# Designing a nanobody against a DUF6966 protein

A methionine in a glycine-rich loop is the landmark of this site on the DUF6966 domain-containing protein of Microbacterium hydrothermale. All structures and outcomes here are computed, not measured, and real binding may differ.

Target sequence: MVTRPDEAARNRGAFVTVARSLAQFLRDHDEKRWSGSIATLAERAEAAGDGDDIRQVASQTLRLFGGMGSLNDVMLPVDGSYPREVNARLDALTSELYTAAHALIPSR

Starting nanobody: QVQLQESGGGLVQAGGSLRLSCAASGTIFSGLNAGWYRQAPGKERELVAGIYTDGSTKYADSVKSRFTISRDNAKNTVYLQMNSLKPEDTAVYYCAAKYGYPLSKLYWGQGTQVTVSS

Numbering runs sequentially along each chain, without an antibody scheme. The methionine is target Met68, in a loop stretch from Phe65 to Ser70, and nearby helices supply Asn72, Asp73, Asp91, Ser95 and Tyr98. At the start, the binder's three variable loops (CDR1, CDR2 and CDR3) and its framework all touch Met68. Binder Lys98 and Lys105 form salt bridges with target Asp73 and Asp91, respectively.

Each round makes one replacement in the parent sequence, the best binder design so far.

## Round 1: Gly50Asn

Q: Does the Gly50Asn variant show enhanced predicted affinity over the parent sequence?

A: No, greatly diminished. Binder Gly50, in CDR2, only grazes target Met68, and with asparagine there the nanobody cannot be placed confidently. Glycine has no side chain, so it may leave room that the target loop needs. It stays.

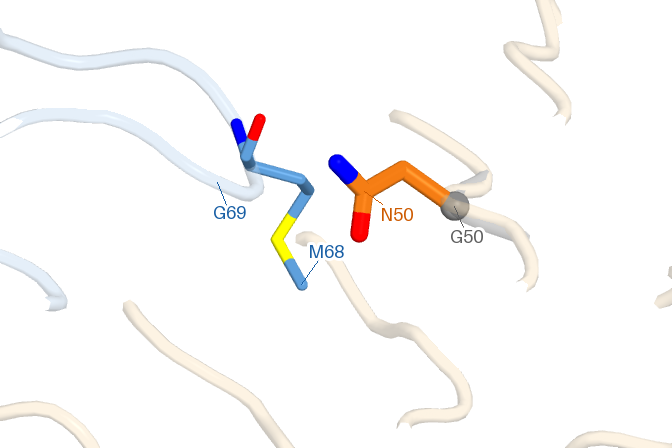
Gly50Asn laid onto the parent's pose, with the old residue in gray, the new one in orange and target Met68 and Gly69 in blue. Here and below, any dashes link polar atoms that lie close in one sampled model; the description keeps to bonds found in a majority of the models.

## Round 2: Tyr101Thr

Q: Would the binder bind better or worse after Tyr101Thr?

A: Neither, it is predicted to be similar. Tyrosine and threonine at this CDR3 position both just brush target Gly66, suggesting that the aromatic ring adds little. The parent sequence is unchanged.

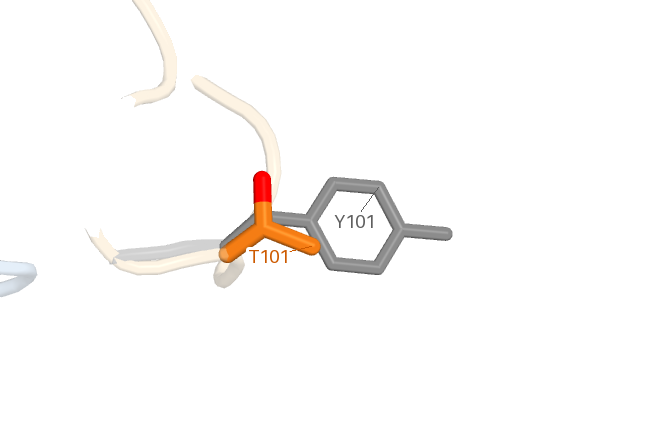
Close-up of Tyr101Thr, with no target residue near enough to draw.

## Round 3: Ser104Asn

Q: What does Ser104Asn do to the interaction with the target?

A: It loosens the predicted interaction severely. Binder Ser104, in CDR3, hydrogen-bonds to target Asn72, whereas the variant has no reliable binding position. That bond uses the binder's backbone, which asparagine also has, so the contact alone does not explain the loss. Serine is kept.

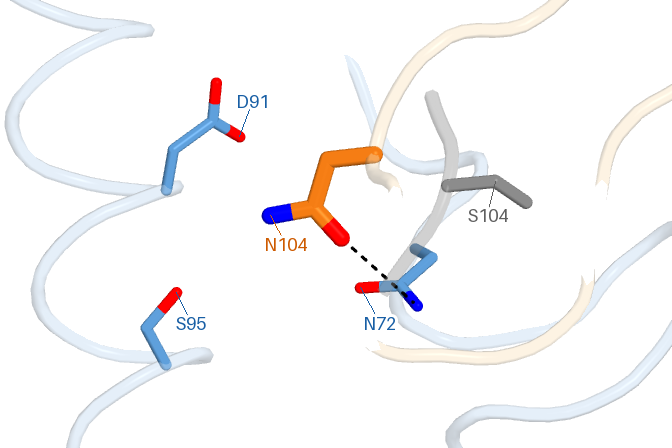
Ser104Asn beside target Asn72, Asp91 and Ser95.

## Round 4: Leu103Arg

Q: Does Leu103Arg enhance predicted affinity over the parent sequence?

A: No, it falls sharply. Binder Leu103, in CDR3, rests against the rings of target Phe65 and Tyr98. With arginine, no convincing complex emerges, probably because a long, charged side chain is a poor match for this aromatic patch. Leucine stays.

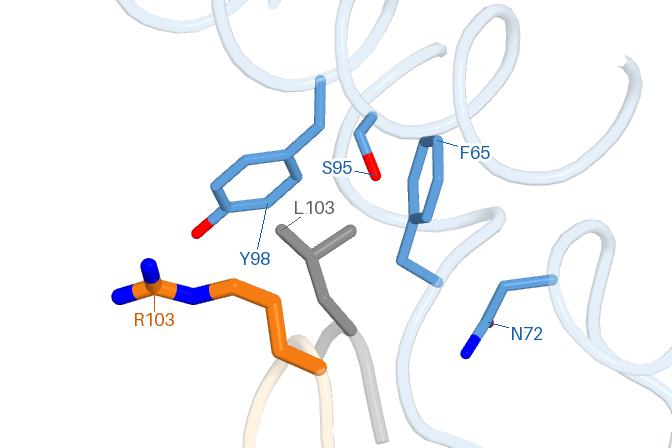
Leu103Arg laid onto the parent's pose, with target Phe65, Asn72, Ser95 and Tyr98.

## Round 5: Leu106Lys

Q: Would binding be better or worse after Leu106Lys?

A: Much worse, by prediction. Binder Leu106, in CDR3, lies against target Met68 and Asp73. Lysine could in principle pair with the aspartate, yet the variant's placement is uncertain and it is dropped. Nonpolar contact with the methionine may matter more than another charge.

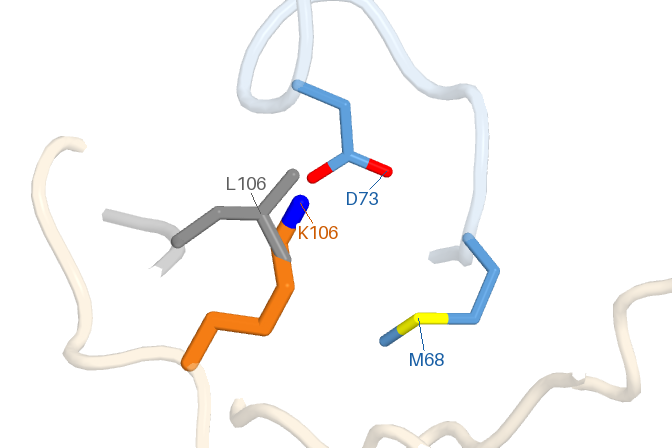
Leu106Lys beside target Met68 and Asp73.

## Round 6: Ala34Trp

Q: What does Ala34Trp do to the interaction?

A: It loosens the modelled interaction. At this CDR1 position, alanine and tryptophan alike make only glancing contact with target Met68, so the contacts offer no explanation. The broad, rigid ring may be awkward to fit within the nanobody itself. Alanine remains.

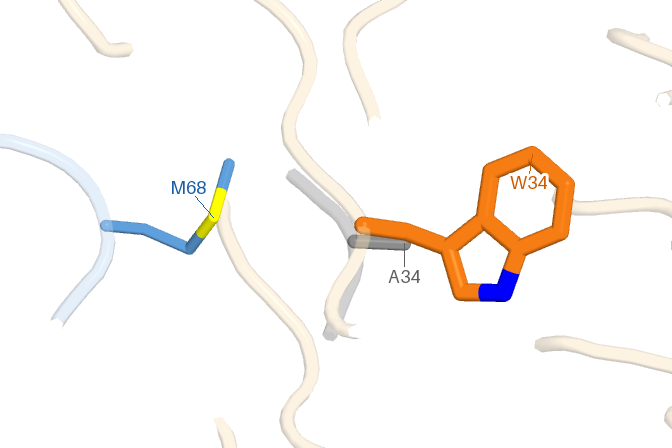
Ala34Trp near target Met68.

## Round 7: Ser104Arg

Q: Does the Ser104Arg variant show enhanced predicted affinity?

A: No, greatly diminished. The parent's backbone hydrogen bond to target Asn72 gives way to a complex too uncertain to interpret. Since asparagine and arginine both fare badly, this part of CDR3 may need a small residue to sit close to the target. Serine stays.

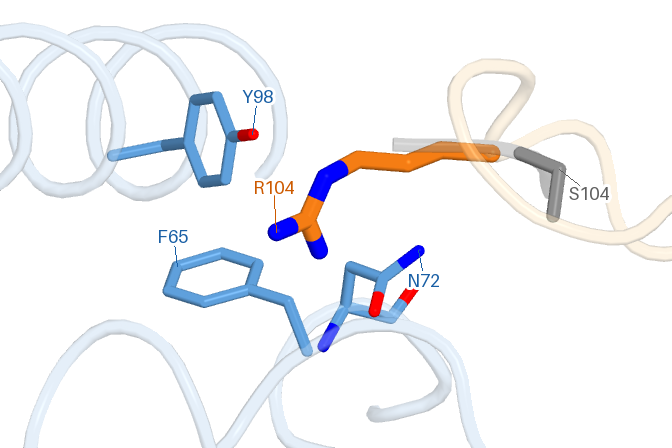
Ser104Arg laid onto the parent's pose, with target Phe65, Asn72 and Tyr98.

## Round 8: Gly100Ala

Q: Would the binder bind better or worse after Gly100Ala?

A: Better, according to the prediction. Binder Gly100, in CDR3, skims target Gly66, while alanine makes no lasting target contact, so direct contacts do not account for the gain. Alanine restricts the backbone more than glycine and may steady the loop. Gly100Ala joins the parent sequence.

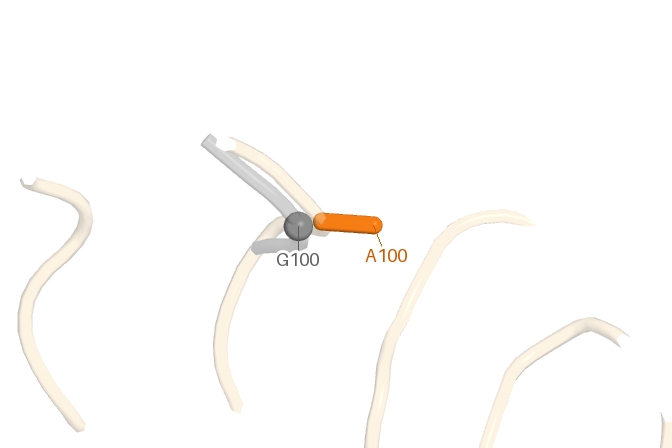
Close-up of Gly100Ala, with no target residue near enough to draw.

## Round 9: Leu106Gly

Q: What does Leu106Gly do to the interaction with the target?

A: It weakens the computed interaction drastically. Glycine removes the CDR3 side chain that leans on target Met68 and Asp73, and the nanobody has no dependable placement. Together with the lysine result, this suggests a need for nonpolar bulk here. Leucine is retained.

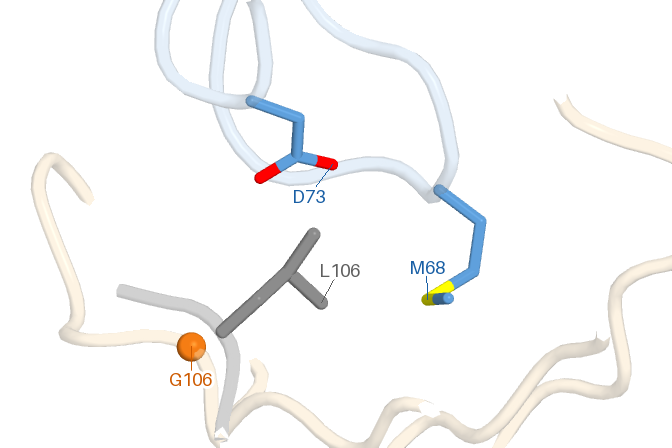
Leu106Gly laid onto the parent's pose, with target Met68 and Asp73.

## Round 10: Tyr52Asp

Q: Does the Tyr52Asp variant show enhanced predicted affinity over the parent sequence?

A: Yes, enhanced. Binder Tyr52, in CDR2, sits against target Gly67 and Met68 and hydrogen-bonds to the Met68 backbone. Aspartate keeps the Gly67 contact and a bond to that backbone, but gives up the packing against Met68. Elsewhere, binder Tyr37 loses its hydrogen bond to the backbone of target Gly69.

The gain therefore comes despite lost contacts. A compact carboxylate is a good partner for backbone NH groups and may suit this loop better than a bulky ring. Tyr52Asp is carried forward alongside Gly100Ala.

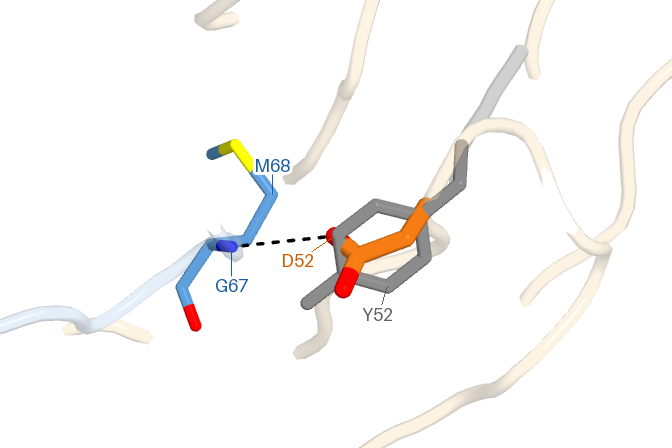
Tyr52Asp beside target Gly67 and Met68.

## Round 11: Thr53Val

Q: Would binding be better or worse after Thr53Val?

A: Neither, it is expected to be similar. The replacement trades a hydroxyl for a methyl group in CDR2, and neither residue holds a contact with the target. Threonine stays.

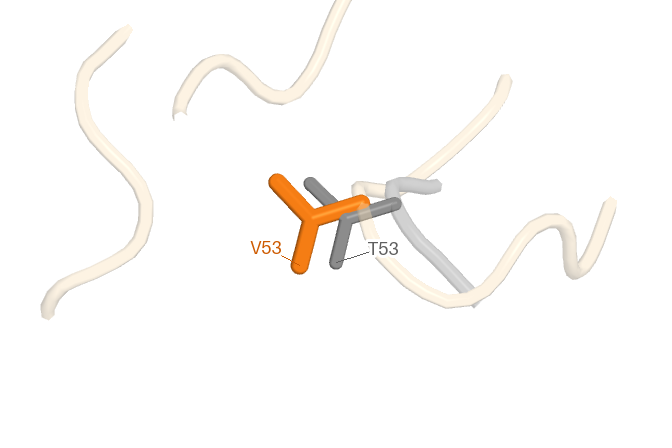
Close-up of Thr53Val, with no target residue in drawing range.

## Round 12: Tyr101Thr

Q: What does Tyr101Thr do to the interaction now that the parent sequence carries Asp52 and Ala100?

A: Nothing notable; the predicted interaction holds. Either side chain still only grazes target Gly66, so the new alanine next door in CDR3 does not seem to change this position's role. Tyrosine remains.

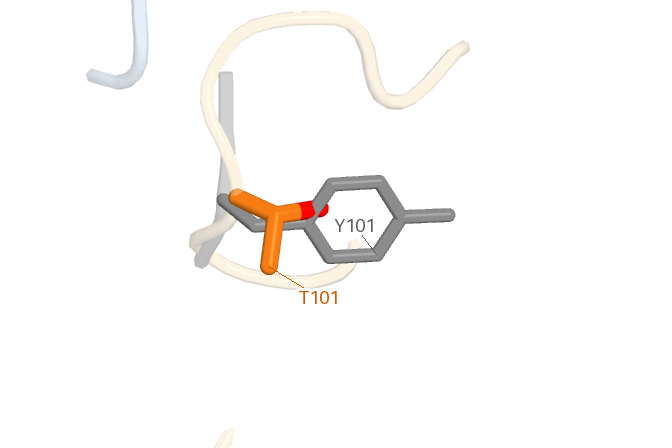
Close-up of Tyr101Thr, with no target residue close enough to show.

## Round 13: Gly31Leu

Q: Does Gly31Leu enhance predicted affinity over the parent sequence?

A: No, it is comparable. Neither glycine nor leucine at this CDR1 position engages the target consistently, so the added nonpolar surface apparently finds no partner. The replacement is not kept.

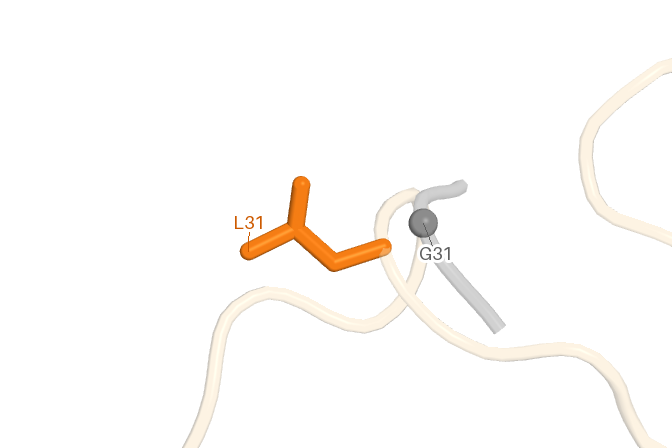
Close-up of Gly31Leu, with no target residue near enough to draw.

## Round 14: Thr57Leu

Q: Would the binder bind better or worse after Thr57Leu?

A: Neither, modelled binding is about the same. Although the neighbouring binder Lys58 reaches the backbone of target Met68, this CDR2 position has no stable target contact with either side chain. Threonine is retained.

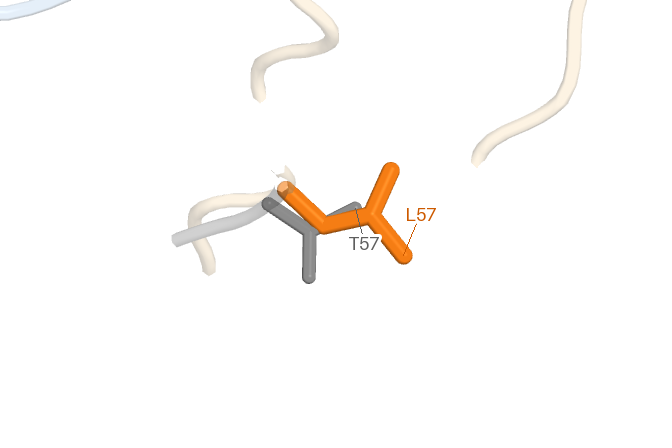
Close-up of Thr57Leu, with no target residue in drawing range.

## Round 15: Gly50Ser

Q: What does Gly50Ser do to the interaction with the target?

A: It loosens the predicted interaction. Serine presses against target Met68, which glycine hardly reaches, but binder Asp52 loses both its contact with target Gly67 and its hydrogen bond to the Met68 backbone. A new contact can thus come at a neighbour's expense.

With the larger asparagine faring worse still against its own parent, the likely reading is that even a small side chain crowds the fit between CDR2 and the target loop. Glycine stays.

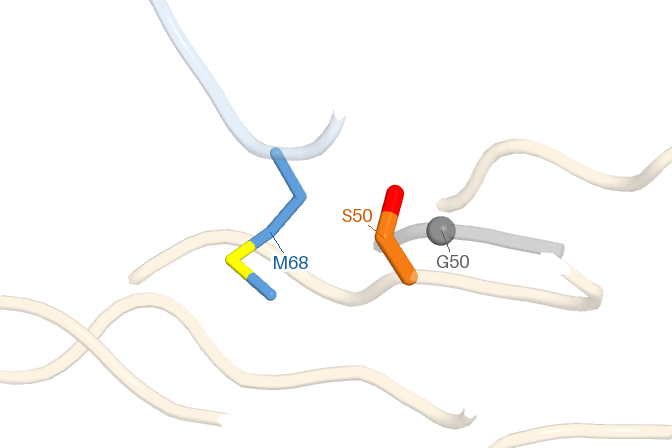
Gly50Ser beside target Met68.

## Round 16: Ala34Lys

Q: Does the Ala34Lys variant show enhanced predicted affinity?

A: No, comparable. Lysine, like alanine, has only marginal contact with target Met68. This CDR1 position accepts a long, flexible side chain, so tryptophan's penalty may reflect its shape and rigidity more than a strict need for a small residue. The parent sequence keeps alanine.

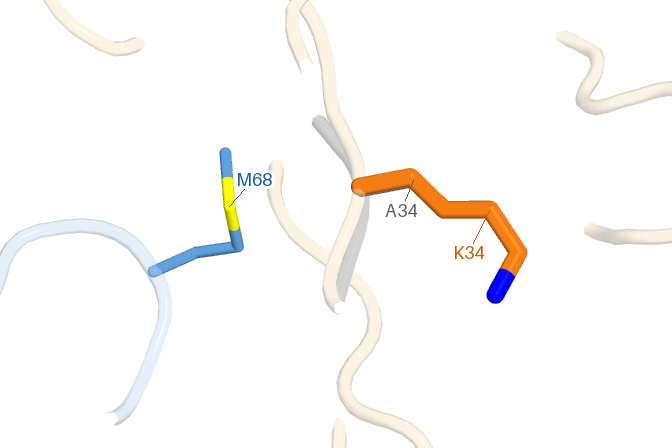
Ala34Lys near target Met68.

## Round 17: Gly35Asp

Q: Would binding be better or worse after Gly35Asp?

A: Far worse, in the prediction. Binder Gly35, in CDR1, lightly touches target Met68, and the aspartate variant yields no trustworthy arrangement of the two proteins. Crowding, a buried charge or repulsion from target Asp73 could each contribute, and one variant cannot separate them. Glycine is kept.

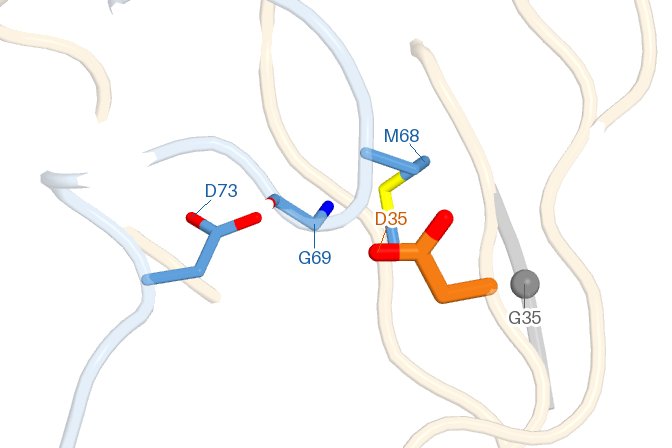
Gly35Asp laid onto the parent's pose, with target Met68, Gly69 and Asp73.

## Round 18: Gly31Asp

Q: What does Gly31Asp do to the interaction?

A: Nothing notable; the computed interaction holds. Aspartate, like glycine and leucine at this CDR1 position, forms no persistent target contact, which probably explains the tolerance of such different chemistry. The parent sequence is unchanged.

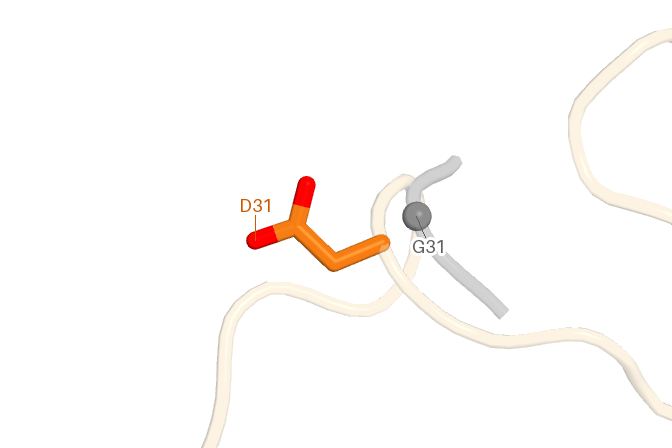
Close-up of Gly31Asp, with no target residue close enough to show.

## Round 19: Leu103Phe

Q: Does the Leu103Phe variant show enhanced predicted affinity over the parent sequence?

A: No, greatly diminished. In the current parent, binder Leu103 nestles against target Phe65, Ser95 and Tyr98. Phenylalanine keeps these partners and adds Thr94, so lost contacts are not the explanation. As arginine also does badly, this CDR3 position seems to depend on leucine's size and shape, and being nonpolar is not enough. Leucine stays.

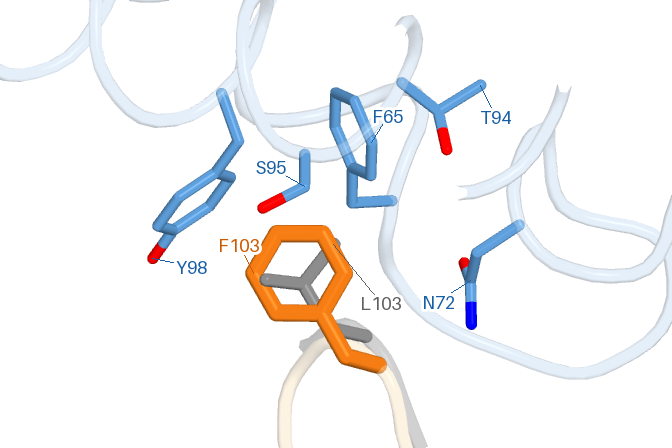
Leu103Phe among target Phe65, Asn72, Thr94, Ser95 and Tyr98.

## The final design: Tyr52Asp and Gly100Ala

The best design overall is: QVQLQESGGGLVQAGGSLRLSCAASGTIFSGLNAGWYRQAPGKERELVAGIDTDGSTKYADSVKSRFTISRDNAKNTVYLQMNSLKPEDTAVYYCAAKYAYPLSKLYWGQGTQVTVSS

It carries Tyr52Asp and Gly100Ala and is predicted to be far better than the starting nanobody, although confidence in its modelled interface is only moderate.

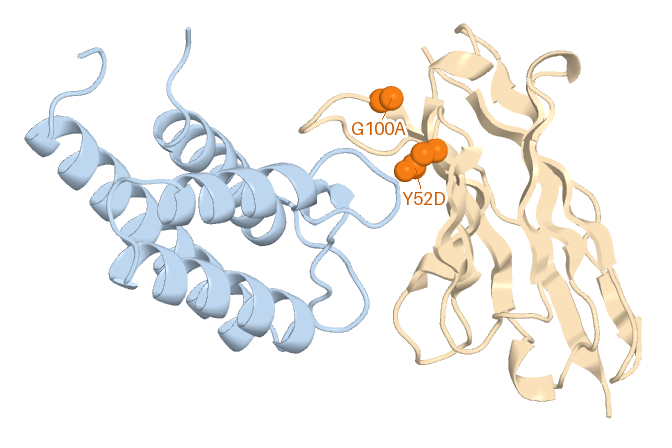
The whole final complex, with the target in pale blue, the binder in pale orange and the side chains from Tyr52Asp and Gly100Ala as orange spheres.

## What this target wants from a binder

The predictions favor a binder that surrounds target Met68 and hydrogen-bonds to the backbone of its loop. Binder Asn33, Leu47, Lys58, Lys98 and Leu106 enclose the methionine, while Asn33, Asp52, Lys58 and Lys98 supply the bonds. Binder Lys98 and Lys105 pair with target Asp73 and Asp91, and framework Glu44 and Trp108 rest on target Pro77 and Met75. Of these binder positions, only 52 and 106 are varied, so the case for the others rests on contacts alone.

Among the residues tried, the predictions favor aspartate at binder position 52, alanine at 100, serine at 104, leucine at 106, and leucine at 103 against target Phe65 and Tyr98. Positions 31, 53, 57 and 101 tolerate their replacements without gain.

The changes to avoid, by these predictions, are adding side chains at binder Gly35 or Gly50, placing tryptophan at 34, enlarging Ser104, putting a positive charge at 103 or 106, giving 103 an aromatic ring, and stripping the side chain from 106.